The target is a type II toxin-antitoxin system toxin of the RelE/ParE family, from Pseudomonadota.

Target sequence: MNEIVWHNRARKQMKKIPNQYREAIFNDIDRLATFPQCVSLDLKELKNHRYDYRLRVGRYRIMFDFDDGIKIIEIQEVKKRDERTY

Starting binder: MTPFERRQFVRREFIRAFREVQRAIDEAYRSGRLSEAEYRFYSALFLALGQILYRIVMRAVDQ

Computed backbone of the complex, before any changes:
Amino acid sequence: MNEIVWHNRARKQMKKIPNQYREAIFNDIDRLATFPQCVSLDLKELKNHRYDYRLRVGRYRIMFDFDDGIKIIEIQEVKKRDERTY
Amino acid sequence: MTPFERRQFVRREFIRAFREVQRAIDEAYRSGRLSEAEYRFYSALFLALGQILYRIVMRAVDQ
Repeated sequence: MNEIVWHNRARKQMKKIPNQYREAIFNDIDRLATFPQCVSLDLKELKNHRYDYRLRVGRYRIMFDFDDGIKIIEIQEVKKRDERTY
Repeated sequence: MTPFERRQFVRREFIRAFREVQRAIDEAYRSGRLSEAEYRFYSALFLALGQILYRIVMRAVDQ
């Protein structure tokens, strides 16, 4: 099982999100505990990018990194979709 | 060094050090110095400790 670690910036970004959307994001992020075996998540691997992966939850994108050796999912950013194309 | 670059450097060095120790545990198992049960136990213990320490170190870097 992967450990979920939050970057301070991502924590601050989550606090600005209305509660109903925040709950959905937390639920999907918790499912990353079984990444990459998790299913029913809108995931994409990013190439030539500062982050490894993008998770989409409704109008939000969650950028994260993963290391299989130490089994850590690190949540780097949480952004509203309409601010960036991805 | 920017804050982002410093953070990524610390992250990479932490993970590199972690993998180095895990490699030694793997070698002890492959050479017969550890049983399968001992290998699973030490690997699980080391993983748990590494994840705790990672969280502490990266949080400090983010301050």

The site is mostly strand and loop. Hydrophobic Val5, Ile70 and Ile72 of the target lie among its acidic Glu3, Asp65, Asp67 and Glu74, with its His7 and Arg50 also in reach. The binder meets this surface with two helices. All structures and binding outcomes here come from computer modelling, not measurement. Each trial alters the template, meaning the best binder so far, and residues belong to the binder unless assigned to the target.

## Trial 1

With p.Arg55Ser + p.Met58His, predicted binding is weaker. On helix 2, Arg55 forms a salt bridge with target Glu3 and a hydrogen bond to the backbone of target Ile4. Short, neutral serine keeps neither, which may explain the drop. Position 58 only grazes target Glu74 either way.

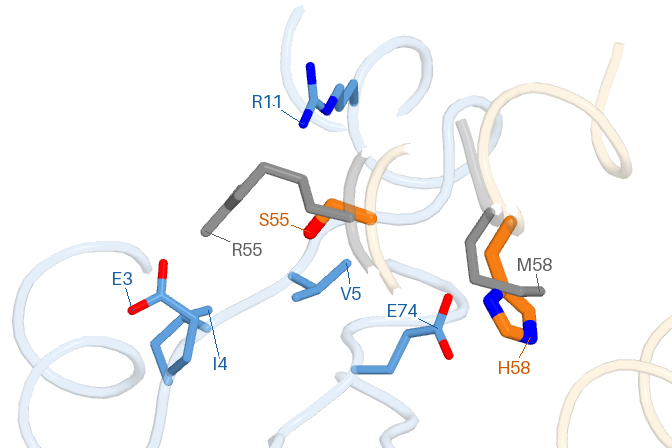
Binder p.Arg55Ser + p.Met58His near target Glu3, Ile4 and Glu74, with old side chains gray, new ones orange and target residues blue. In every panel, a dashed line is a polar contact in that particular model; the text follows the consensus of the predictions, so the two can differ.

## Trial 2

The pair p.Ile15Arg + p.Gln51Arg ranks far worse. Arg15, on helix 1, trades nonpolar contact with target Asp67 for a salt bridge. Arg51, on helix 2, keeps glutamine's hydrogen bonds to the backbone of target Ile70 and Lys71 and pairs with target Glu3. However, Arg11 abandons target Glu74 for other acids and Phe14 leaves target Ile70, suggesting that the added charges disturb helix 1's fit.

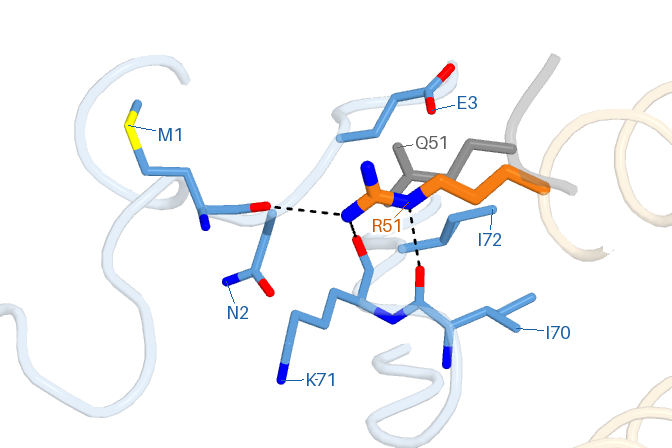
Binder p.Gln51Arg beside target Glu3, Ile70, Lys71 and Ile72.

## Trial 3

By the model, p.Tyr54Asn + p.Asp62Asn is much less likely to bind, and it cannot be placed reliably. In the template, Tyr54 on helix 2 covers target Val5, Ile70 and Ile72 and hydrogen-bonds to target Glu74. Asparagine is probably too small to do both jobs. Asp62 only skims target His7 and Asn8.

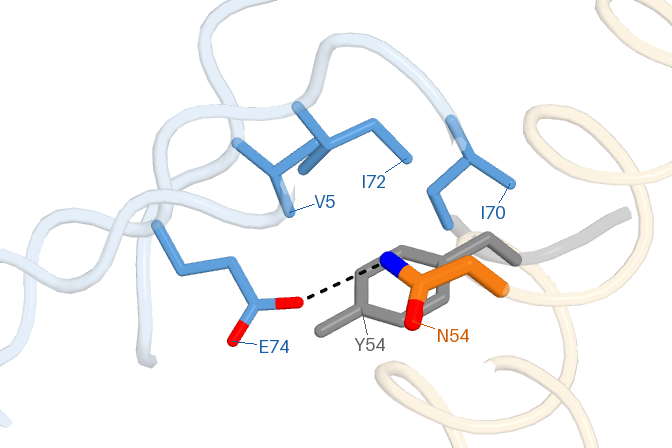
Binder p.Tyr54Asn with target Val5, Ile70, Ile72 and Glu74.

## Trial 4

Combining p.Phe4Asp + p.Leu47Phe is expected to reduce affinity sharply. Early in helix 1, Phe4 rests against target Arg50, whereas aspartate forms salt bridges with target Arg9 and Arg50. On helix 2, Phe47 keeps leucine's contact with target Ile70 and adds target Lys71. Meanwhile Phe18 loses target Gly69 and Tyr54 loses target Ile70. Ring loss and crowding are both possible causes.

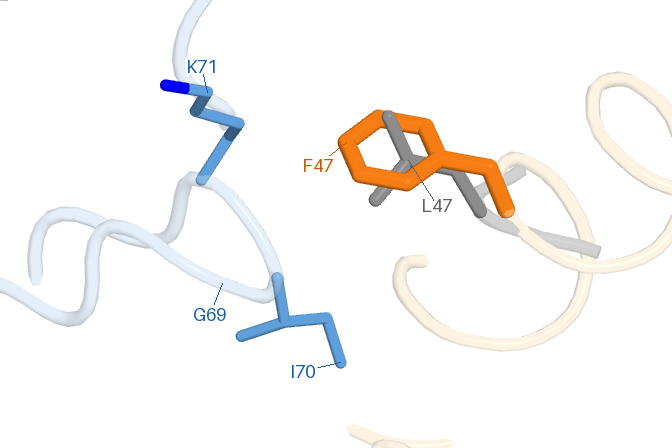
Binder p.Leu47Phe beside target Gly69, Ile70 and Lys71.

## Trial 5

Predicted binding is far weaker for p.Ile15Lys + p.Asp62His, with no dependable binding arrangement. Ile15 lies against target Asp67, while Asp62 is peripheral. Lysine might seem a natural partner for that acid, but both variants with a positive charge at 15 fare badly, hinting that a compact nonpolar residue fits better.

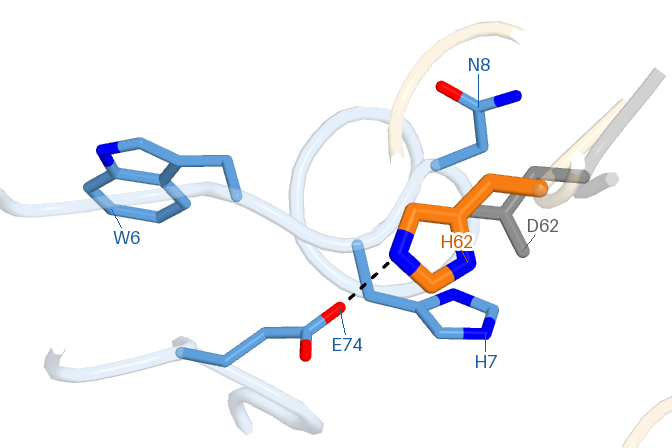
Binder p.Asp62His near target His7, Asn8 and Glu74.

## Trial 6

The variant p.Phe4Asp + p.Tyr54Met is expected to be a weaker binder. Asp4 pairs with target Arg9 but gives up the ring's contact with target Arg50. Met54 still touches target Ile70 and Ile72, but misses target Val5 and has no hydroxyl for target Glu74. The retained hydrophobic contact may be why it fares less badly than the asparagine variant.

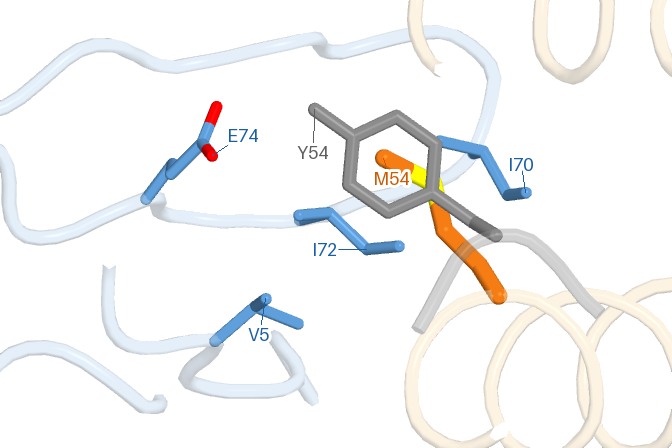
Binder p.Tyr54Met with target Val5, Ile70, Ile72 and Glu74.

## Trial 7

The substitutions p.Gln51Ile + p.Tyr54Arg rank far worse, and the modelled complex is too uncertain to read. Isoleucine's side chain cannot make Gln51's hydrogen bonds to the target backbone, and arginine brings charge to where Tyr54 covers hydrophobic target residues. Either could be responsible.

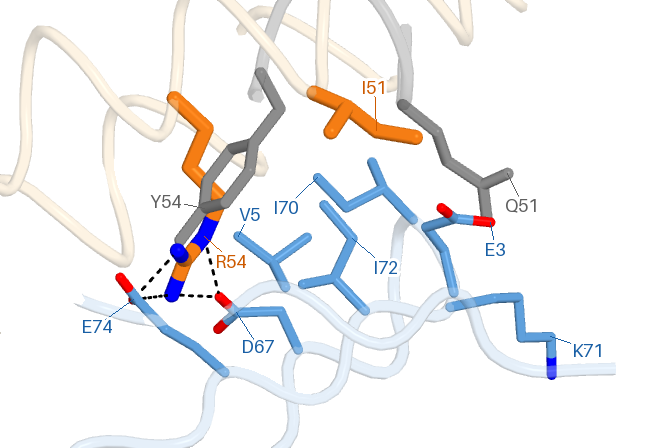
Binder p.Gln51Ile + p.Tyr54Arg among target Glu3, Ile70, Lys71, Ile72 and Glu74.

## Trial 8

With p.Arg7Gln + p.Gln51Asp, the model finds binding far less likely and settles on no trustworthy orientation. On helix 1, Arg7 contacts target His7 and forms a salt bridge with target Glu74, which neutral glutamine cannot do. Aspartate is shorter than Gln51 and would bring negative charge toward target Glu3, a plausible source of repulsion.

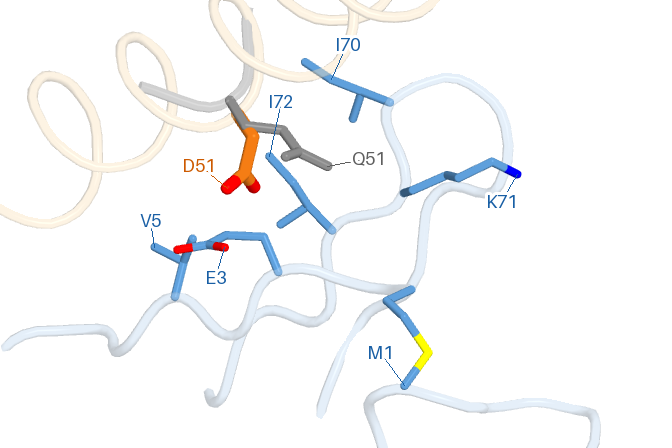
Binder p.Gln51Asp, laid onto the template's pose, near target Glu3, Ile70, Lys71 and Ile72.

## Trial 9

Introducing p.Phe4Tyr + p.Gln63Trp weakens predicted binding. Tyr4 only brushes target Arg50, where phenylalanine sits firmly. At the binder's tail, Gln63 grazes target Asn8, and tryptophan finds no lasting partner. The looser contact at 4 may matter, implying that an aromatic ring alone is not enough.

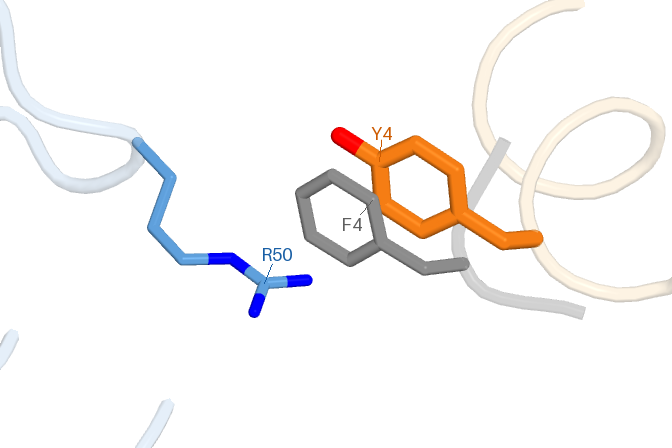
Binder p.Phe4Tyr beside target Arg50.

## Trial 10

The combination p.Phe4Thr + p.Tyr54Asn is expected to be a much weaker binder, and its position on the target is unresolved. It removes the ring against target Arg50 and the one spanning target Val5, Ile70 and Ile72. Both Asn54 variants lose a credible placement, which points toward the missing tyrosine without isolating it.

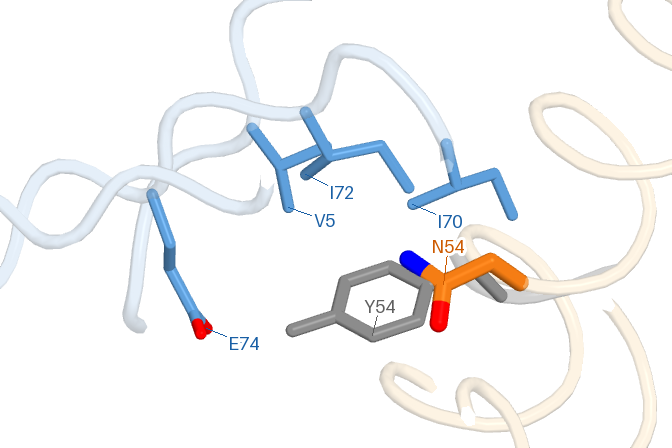
Binder p.Tyr54Asn amid target Val5, Ile70, Ile72 and Glu74.

## Trial 11

For p.Phe18Tyr + p.Asp62Leu, predicted binding is essentially unchanged, and the template stays. On helix 1, Tyr18 keeps phenylalanine's contact with target Ile70 but not target Gly69. Leu62 makes no persistent contact, and Tyr54 slips off target Ile70. These small losses appear tolerable.

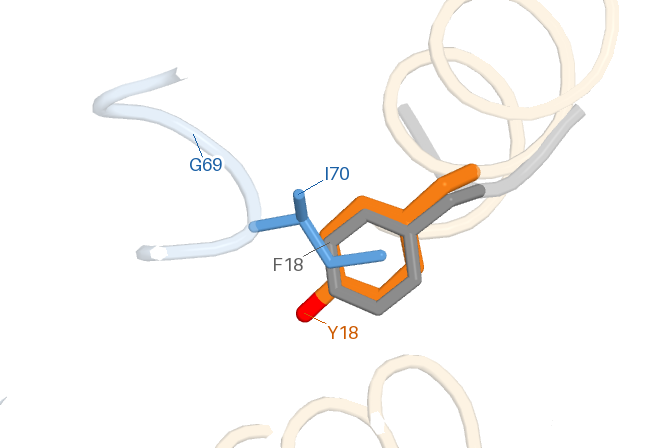
Binder p.Phe18Tyr beside target Gly69 and Ile70.

## Trial 12

The pair p.Leu47Thr + p.Gln63Arg ranks far worse. Smaller, more polar threonine scarcely reaches target Ile70, which Leu47 covers, and Tyr54 also loses that contact. Arg63, like glutamine, only skims target Asn8, while Asp62 now lies near target Glu74. Thinner hydrophobic cover and repulsion between these acids may both contribute.

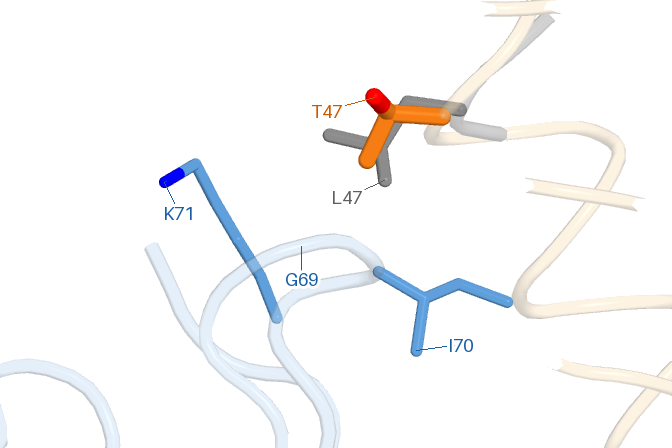
Binder p.Leu47Thr beside target Gly69, Ile70 and Lys71.

## Trial 13

Together, p.Arg7His + p.Met58Gln are expected to enhance affinity, and this variant becomes the template. Binder His7 still lies against target His7, and a hydrogen bond to target Glu74 replaces arginine's salt bridge. Gln58, like methionine, only grazes that glutamate, and Tyr54 loses target Ile70. The compact ring may fit well, but the contacts do not clearly explain the gain.

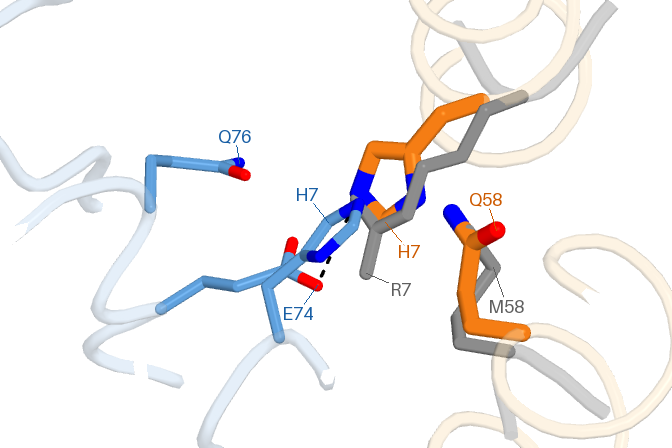
Binder p.Arg7His + p.Met58Gln near target His7, Glu74 and Gln76.

## Trial 14

Against the new template, p.Phe14Asn + p.Phe18His is less likely to bind, by the model. Both helix 1 phenylalanines lean on target Ile70. His18 preserves that contact, whereas Asn14 has no stable partner. Replacing nonpolar rings with polar groups probably leaves the isoleucine less well buried.

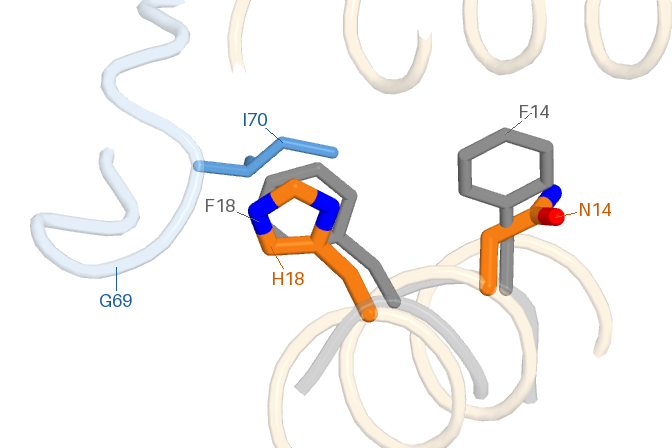
Binder p.Phe14Asn + p.Phe18His beside target Gly69 and Ile70.

## Trial 15

With p.Gln8Lys + p.Arg55Tyr, the design ranks about the same, so neither substitution is kept. On helix 1, Gln8 hardly reaches the target, whereas lysine forms a salt bridge with target Asp65 and a hydrogen bond to the backbone of target Arg50. Tyr55 forfeits the salt bridge to target Glu3 and loosens contact with target Val5, while Arg59 gains a hydrogen bond to target Asn8. Gains and losses may cancel.

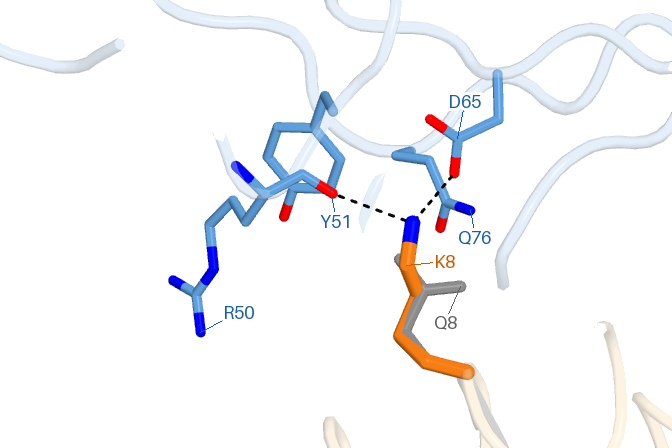
Binder p.Gln8Lys near target Arg50, Tyr51, Asp65 and Gln76.

## Trial 16

Predicted binding is stronger with p.Gln8Arg + p.Phe46His, and both are carried forward. Arg8 replaces glutamine's glancing contacts with the same links lysine makes, to target Asp65 and the backbone of target Arg50, this time with Arg55 retained. Position 46, on helix 2, has no consistent target contact before or after. Arg8 is a plausible contributor, though the two substitutions are not tested separately.

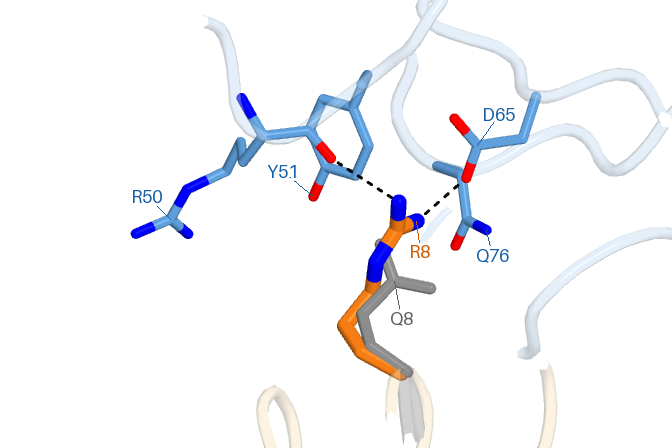
Binder p.Gln8Arg near target Arg50, Tyr51, Asp65 and Gln76.

## What the target favors

The best design carries p.Arg7His + p.Gln8Arg + p.Phe46His + p.Met58Gln. It ranks far better than the start, and its interface is predicted with confidence.

Final binder: MTPFERHRFVRREFIRAFREVQRAIDEAYRSGRLSEAEYRFYSALHLALGQILYRIVQRAVDQ

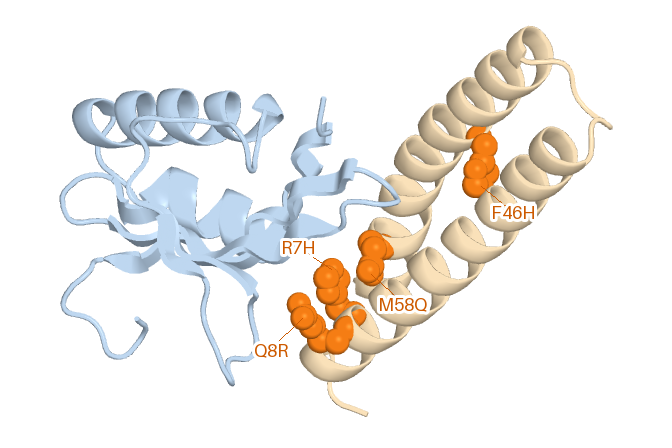
The whole final complex, with the target pale blue, the binder pale orange and side chains that differ from the start as orange spheres.

The predictions favor hydrophobic cover around target Ile70, supplied by Phe14, Ile15, Phe18 and Leu47, with tyrosine apparently tolerated at 18. They favor Tyr54 for contacting target Ile72 while hydrogen-bonding to target Glu74, Gln51 for bonding to the target backbone, and Phe4 against target Arg50 and Tyr51.

Around this core, the preferred design meets the target's acids with hydrogen-bond donors and positive charges: His7 and Arg11 at target Glu74, Arg8 at target Asp65, Arg19 at target Asp67 and Arg55 at target Glu3. Arg11 and Arg19 are never varied, and every trial pairs two substitutions, so individual preferences remain inferences.

The modelling argues against small polar residues at 4, 14, 47 and 54, a bulky ring at 47, and charge at 15, 51 or 54. A new salt bridge is not expected to help reliably when it comes at the cost of existing nonpolar contact.